# Substitutions in a minibinder against a DUF3227 domain-containing protein

The target was a DUF3227 domain-containing protein from a Candidatus Bathyarchaeota archaeon.

Target sequence: MLMNENWRSVKEEKMHRLNRLLLKAIHESLDFGEVIIRFIELNSSIRKDEIVYNPGAFAREMEKIFGVSSAIMLEAIVKRLYTNLGIKIENKKRSFQEYIIEAAKSIV

Starting binder sequence: SDEELLQEVFELIDQVAPTEEKKKRMKKTVRQLAKQLRERLEEELEAAGAGEKAEKIIKRELRKFREHMKRFLSFGVAEKNQ

Predicted complex (target, then binder):
Amino acid sequence: MLMNENWRSVKEEKMHRLNRLLLKAIHESLDFGEVIIRFIELNSSIRKDEIVYNPGAFAREMEKIFGVSSAIMLEAIVKRLYTNLGIKIENKKRSFQEYIIEAAKSIV
Amino acid sequence: SDEELLQEVFELIDQVAPTEEKKKRMKKTVRQLAKQLRERLEEELEAAGAGEKAEKIIKRELRKFREHMKRFLSFGVAEKNQ
Repeated sequence: MLMNENWRSVKEEKMHRLNRLLLKAIHESLDFGEVIIRFIELNSSIRKDEIVYNPGAFAREMEKIFGVSSAIMLEAIVKRLYTNLGIKIENKKRSFQEYIIEAAKSIV
Repeated sequence: SDEELLQEVFELIDQVAPTEEKKKRMKKTVRQLAKQLRERLEEELEAAGAGEKAEKIIKRELRKFREHMKRFLSFGVAEKNQ
């Protein structure tokens, strides 16, 4: 019937919502966030509506653009995302990808 | 100074930003990123015992940041002018 498709649709809706929140966090933490996203879409296979499915690739593209300072920018994005979600950032060294994966587990 | 190092970035912001308010906000963000980069490097280099070498390393990283920002903003200017 439609039960398996409904479960896939629910998961997809949660990931789409997380991606919208991630885009919001990018724009709130960086005044040139829209230009960053457009640049990445033009110079990579990454689509803005699918960042949460491969956050490692997004982080790599950010590093190509901004070098070492990408780490600071990604950290600012994560802090804003977690604040907007109401989630505490653990005092642990994690990659951008790991933070996004943990955020995905925390949304219902 | 770090501010002087960033002047070429600010000139590109003047070209890409649509309003004076946006120019100010973008420049503020760039200054803030550069300050945060310096602070993180100072912490790491102090922990590593870099001593007198620290400032030379920091300036090198800030120049890399400048070049990355220039490349990014130049691309943005070209896109805007198409």

All structures and effects on binding were computational predictions, not measurements.

## Contacts along binder helices 2 and 3

The first variant combined Gln36Val, Arg40Phe and Phe75Ile. Binder Gln36 and Arg40 had touched target Ile72, Arg40 also forming a salt bridge with target Glu75, while Phe75 lay against target Phe39 and Leu42. These substitutions left a weaker predicted binder than the starting design, which remained the incumbent. No reliable pose emerged, possibly reflecting loss of both a charge pair and an aromatic contact.

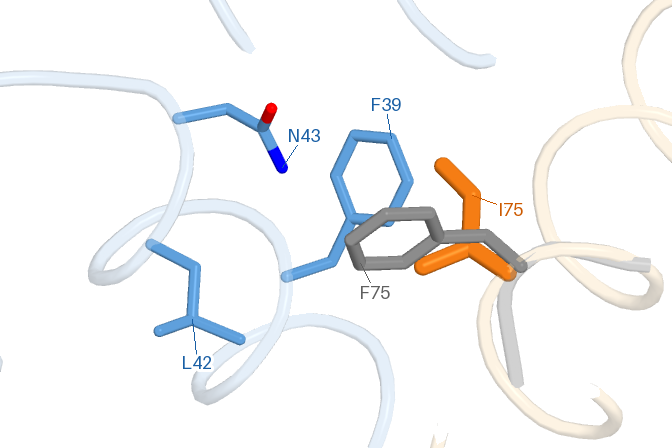
Phe75Ile near target Phe39, Leu42 and Asn43, overlaid on the earlier pose, with the old side chain gray, the new one orange and target residues blue. These views use one predicted model apiece and draw its polar contacts as dashes; only those that persist from model to model count as bonds in the text.

Leu6Glu and His68Arg came next. Binder Leu6, in helix 1, had no stable target contact; His68 touched target Ile65, Phe66 and Gly67 and hydrogen-bonded to the Ile65 backbone. The variant was predicted to bind better and became the incumbent. Arg68 kept the hydrogen bond and the Phe66 and Gly67 contacts, while Glu6 stayed off the interface. Arginine may suit the exposed carbonyls at this target helix end, although neither substitution was isolated.

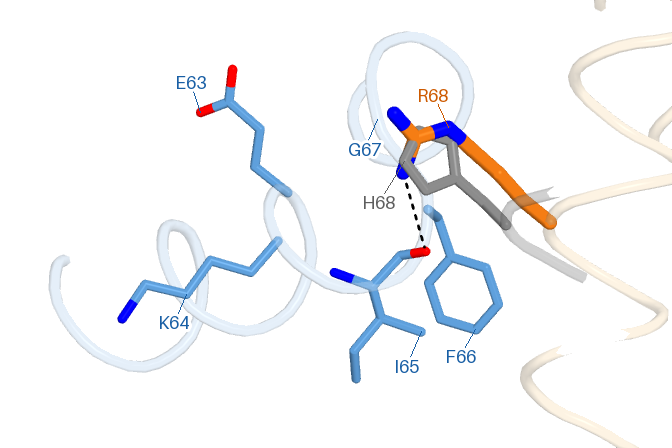
His68Arg beside target Glu63, Lys64, Ile65, Phe66 and Gly67.

Phe65Trp and Glu79Lys changed binder residues that rested on target Ser69 and grazed target Arg38 and Leu42, respectively. The variant lost much of its predicted affinity. Its placement was uncertain; tryptophan may have been too bulky, or lysine repelled by target Arg38.

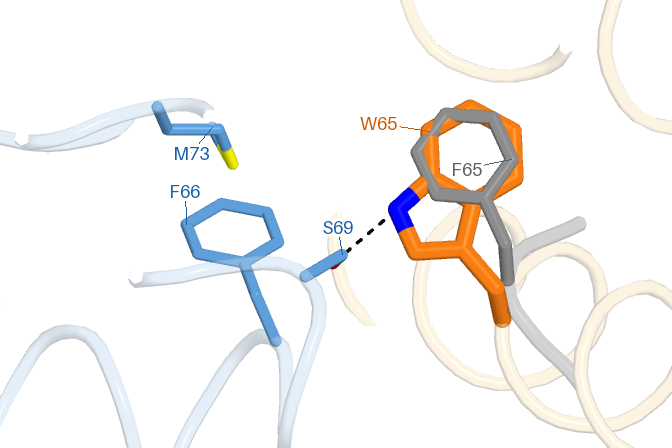
Phe65Trp near target Phe66, Ser69 and Met73.

Arg68Trp and Phe75Asn replaced the binder's hydrogen-bond donor to target Ile65 and the ring covering target Val35, Phe39 and Leu42. The modelled grip loosened sharply. No dependable pose was found, and asparagine was plausibly too small and polar for that hydrophobic patch.

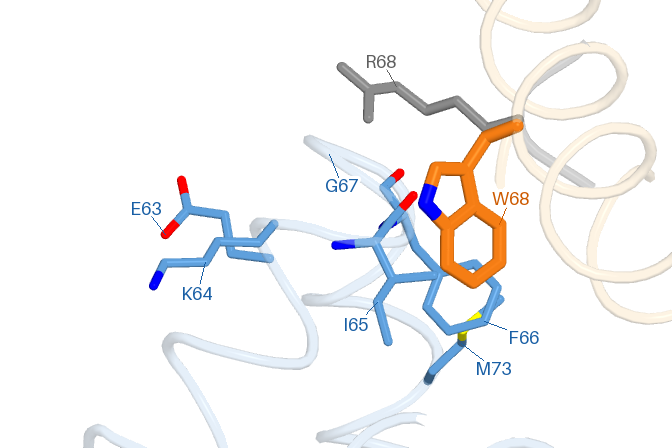
Arg68Trp, overlaid on the earlier pose, near target Lys64, Ile65, Phe66 and Gly67.

## The target's Asp31 loop and hydrophobic face

Arg25Gln, Phe72Ile and Phe75Lys were introduced together. Binder Arg25 had formed a salt bridge with target Asp31, Phe72 sat among target Phe32, Val35, Ile36, Ile65 and Phe66, and Phe75 covered the adjoining patch. Computed affinity fell far below the incumbent's. The complex could not be placed reliably; losing the salt bridge and putting a charge on a nonpolar surface were both plausible causes.

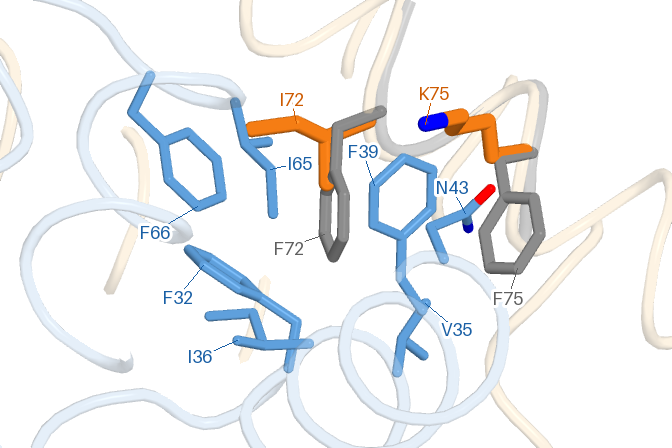
Phe72Ile and Phe75Lys, overlaid on the earlier pose, near target Phe32, Val35, Ile36, Phe39 and Phe66.

Arg25Tyr, Leu37Gln and Arg68Tyr altered the binder's contacts with target Asp31, Ile72 and the Ile65 backbone, respectively. The predicted interface was much poorer. With no trustworthy pose, the loss of two arginine interactions and a hydrophobic contact offered only a tentative explanation.

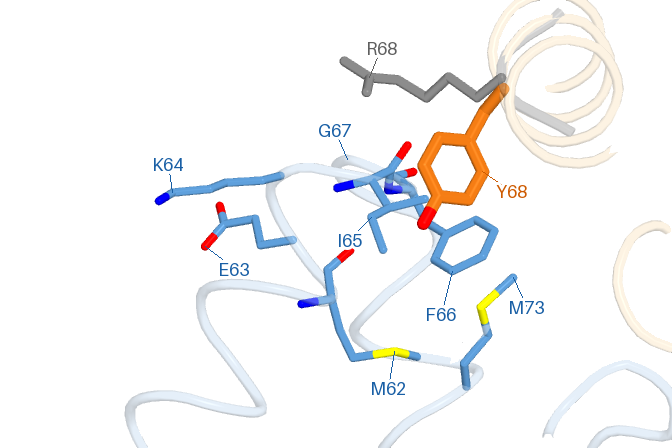
Arg68Tyr, overlaid on the earlier pose, near target Lys64, Ile65, Phe66 and Gly67.

Leu37Met, Phe65Trp and Phe75Tyr changed binder residues touching target Ile72, Ser69 and the Phe39 patch, respectively. They left a weaker predicted binder. The pose was again uncertain, perhaps because even chemically similar replacements did not fit these sites.

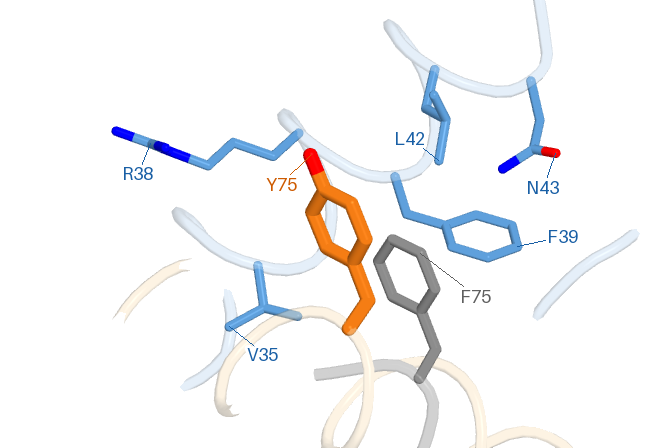
Phe75Tyr near target Val35, Arg38, Phe39 and Leu42.

Gln36Met and Phe72Tyr replaced a binder contact with target Ile72 and the ring nestled between target Phe32 and Phe66. This variant was expected to bind far worse. It had no reliable pose; burying a hydroxyl among nonpolar side chains may have been costly.

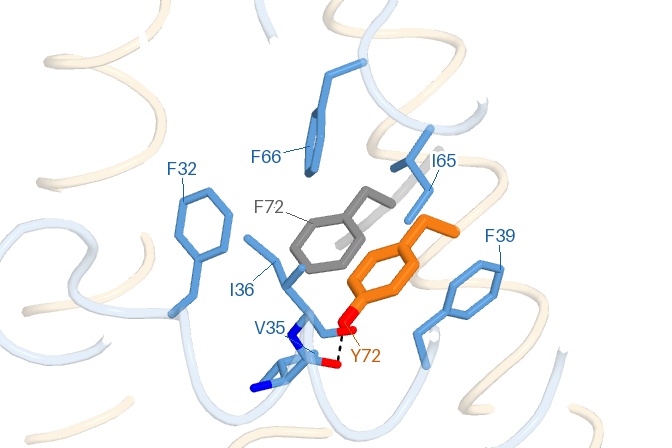
Phe72Tyr among target Phe32, Val35, Ile36, Phe39, Ile65 and Phe66.

## The flanks of the hydrophobic face

Phe75Tyr was then paired with Glu79Ser. Binder Phe75 had covered target Val35, Phe39 and Leu42, and Glu79 had brushed Arg38 and Leu42. The variant lost predicted affinity. Tyr75 retained Phe39 and Leu42 but not Val35, Ser79 only grazed Arg38, and binder Arg68 lost its hydrogen bond to target Ile65. The added hydroxyl may have shifted the helix.

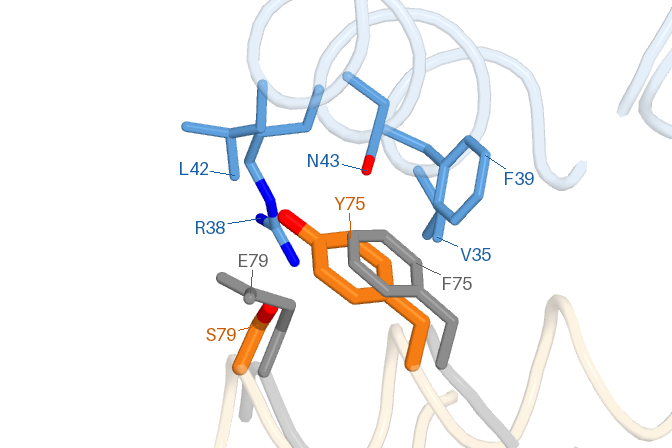
Phe75Tyr and Glu79Ser near target Val35, Arg38, Phe39 and Leu42.

Leu37Trp and Phe65Tyr changed the binder residues resting on target Ile72 and Ser69. The modelled grip loosened greatly. No convincing pose remained, suggesting little room for larger side chains along this target helix.

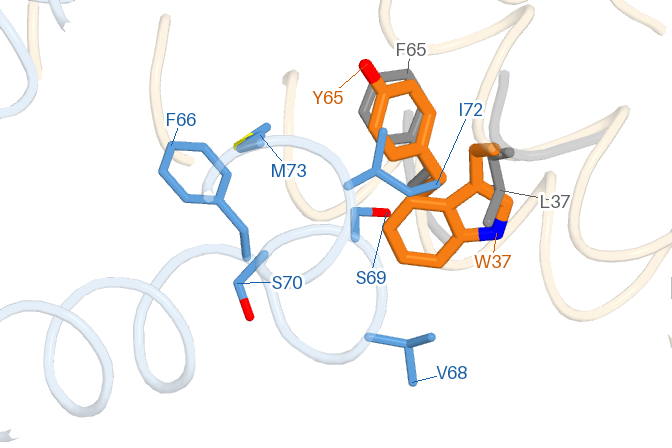
Leu37Trp and Phe65Tyr, overlaid on the earlier pose, near target Val68, Ser69, Ile72 and Met73.

Lys22Gln accompanied Phe75Tyr in the next variant. Binder Lys22 had touched target Asp31 and hydrogen-bonded to its backbone, while Phe75 covered target Val35, Phe39 and Leu42. Computed affinity decreased relative to the incumbent. Gln22 made no lasting contact, and Tyr75 kept only Phe39. Binder Glu79 gained contact with target Arg38, but Arg68 again lost its hydrogen bond, consistent with tyrosine disturbing the helix's seating.

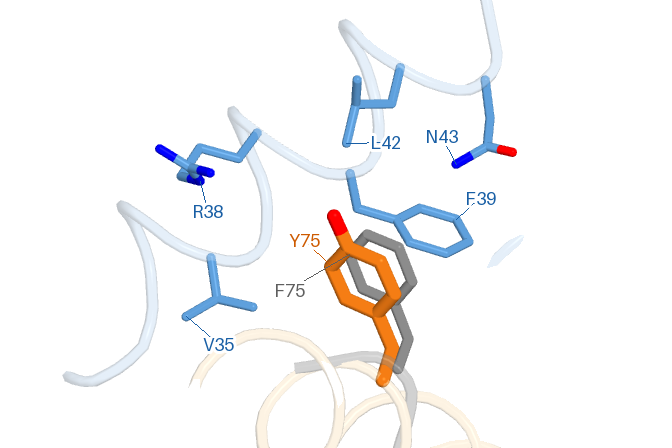
Phe75Tyr beside target Val35, Arg38, Phe39 and Leu42.

## Around target Phe66 and Ile72

Phe10Tyr, Gln36Leu and Phe72Leu followed. Binder Phe10 had no stable target contact, Gln36 touched target Ile72, and Phe72 sat among target Phe32, Val35, Ile36, Ile65 and Phe66. The predicted interface was far better, and this variant became the incumbent. Tyr10 stayed off the interface, and Leu36 only grazed target Ile72. Binder Leu72 contacted target Val35, Ile36, Phe39 and Phe66, while binder Leu33 gained target Ile72 and Glu79 gained target Arg38. Leucine, smaller than the ring and branched differently from isoleucine, may have let helix 3 settle more closely.

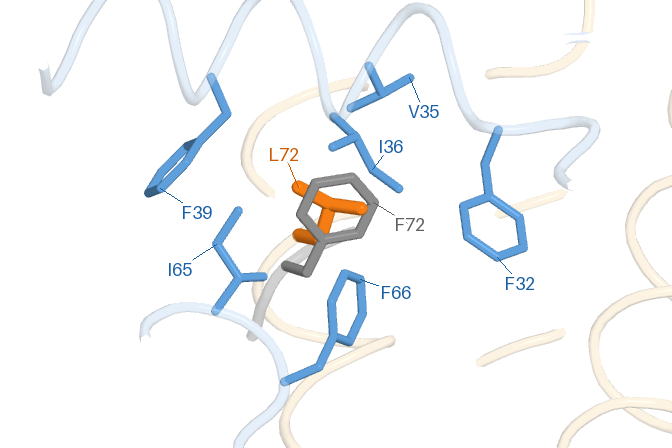
Phe72Leu among target Phe32, Val35, Ile36, Phe39, Ile65 and Phe66.

Leu36Gln and Lys53Gly changed a binder residue that skimmed target Ile72 and one with no stable target contact. They left a binder of about equal predicted strength, and the incumbent was retained. Binder Gln36 and Leu37 now touched target Ile72 in place of Leu33, an apparently even exchange; Gly53 remained off the interface.

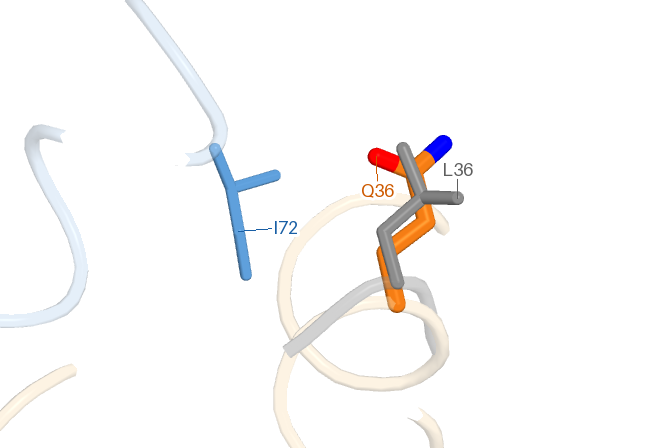
Leu36Gln beside target Ile72.

Met26Ile, Leu37Lys and Arg40Ala were combined next. Binder Met26 had touched target Asp31, Leu37 target Ser69, and Arg40 target Ile72, along with its salt bridge to Glu75. The variant was predicted to bind much worse. Its pose was unreliable, plausibly because helix 2 lost a salt bridge and nonpolar contact together.

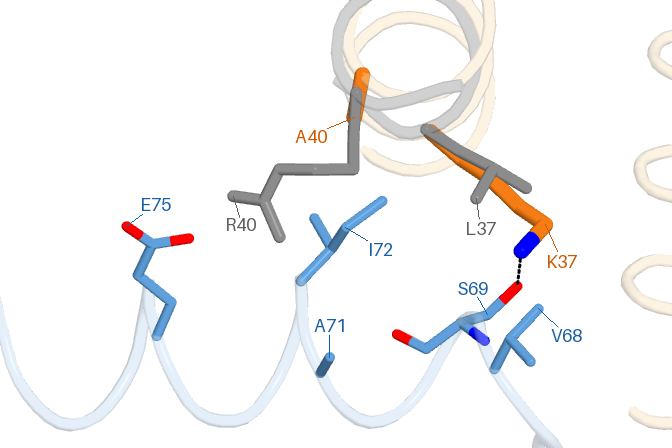
Leu37Lys and Arg40Ala near target Val68, Ser69, Ile72 and Glu75.

Tyr10Phe and Leu36Gln restored two starting residues, replacing a binder tyrosine with no stable contact and the leucine grazing target Ile72. The variant roughly kept the incumbent's predicted affinity and did not replace it. Binder Gln36 touched target Ile72, Leu33 lost that contact, and Phe10 made none. Since only Phe72Leu distinguished this variant from the previous incumbent, that substitution appeared to account for the large predicted gain.

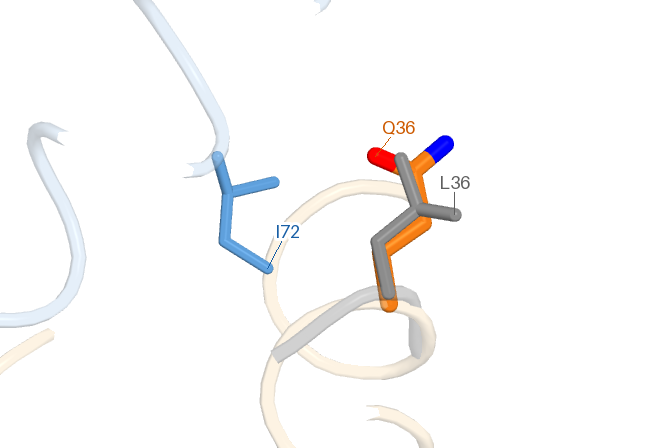
Leu36Gln next to target Ile72.

Arg40His and Phe75Tyr changed the binder's contact with target Ile72 and Glu75 and its cover over target Val35, Arg38, Phe39 and Leu42. The modelled grip loosened sharply. His40 kept Ile72 but lost the salt bridge, and Tyr75 kept only Phe39 and Leu42. Binder Arg68 traded hydrogen bonds to the target's Lys64 and Ile65 backbone for one to Phe66, and Leu36 replaced Leu33 against target Ile72. The missing charge pair and reduced cover probably both contributed.

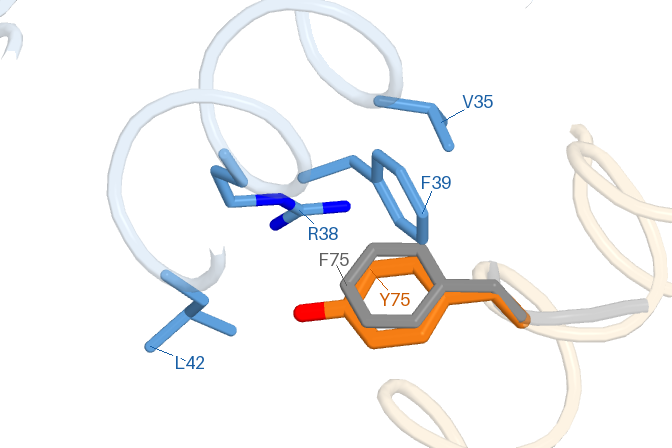
Phe75Tyr near target Val35, Arg38, Phe39 and Leu42.

## What the target favors in a binder

The best design carried Leu6Glu, Phe10Tyr, Gln36Leu, His68Arg and Phe72Leu. It had a confidently modelled interface and was predicted to bind far better than the start.

Final binder sequence: SDEELEQEVYELIDQVAPTEEKKKRMKKTVRQLAKLLRERLEEELEAAGAGEKAEKIIKRELRKFRERMKRLLSFGVAEKNQ

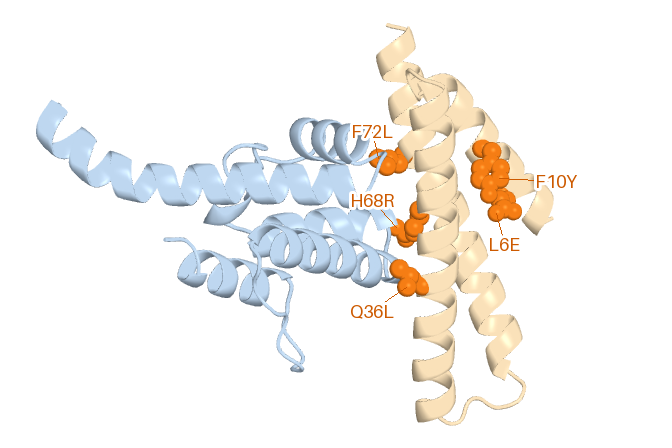
The final complex, with the target pale blue, the binder pale orange and side chains differing from the start as orange spheres.

The predictions favored a nonpolar core of modest bulk. Binder Leu72, against target Val35, Ile36, Phe39 and Phe66, had the clearest support. Beside it, binder Met69 covered target Phe32 and Phe66, and Phe75 covered the Phe39 and Leu42 patch. Binder Leu33, Leu37 and Phe65 lined the target helix bearing Ser69, Ile72 and Met73.

At the rim, the predictions favored complementary polar groups: binder Arg25 and Thr29 for target Asp31, Arg40 for target Glu75, Glu79 for target Arg38, and Arg68 for the backbone of target Lys64 and Ile65. Binder positions 10, 36 and 53 tolerated the alternatives tried.

Although these changes were never tested singly, the predictions argued against removing the rim's salt bridges, placing aromatics at binder position 68, enlarging Phe65, putting isoleucine or tyrosine at 72, or replacing Leu37 or Phe75, even with a residue as similar to the latter as tyrosine.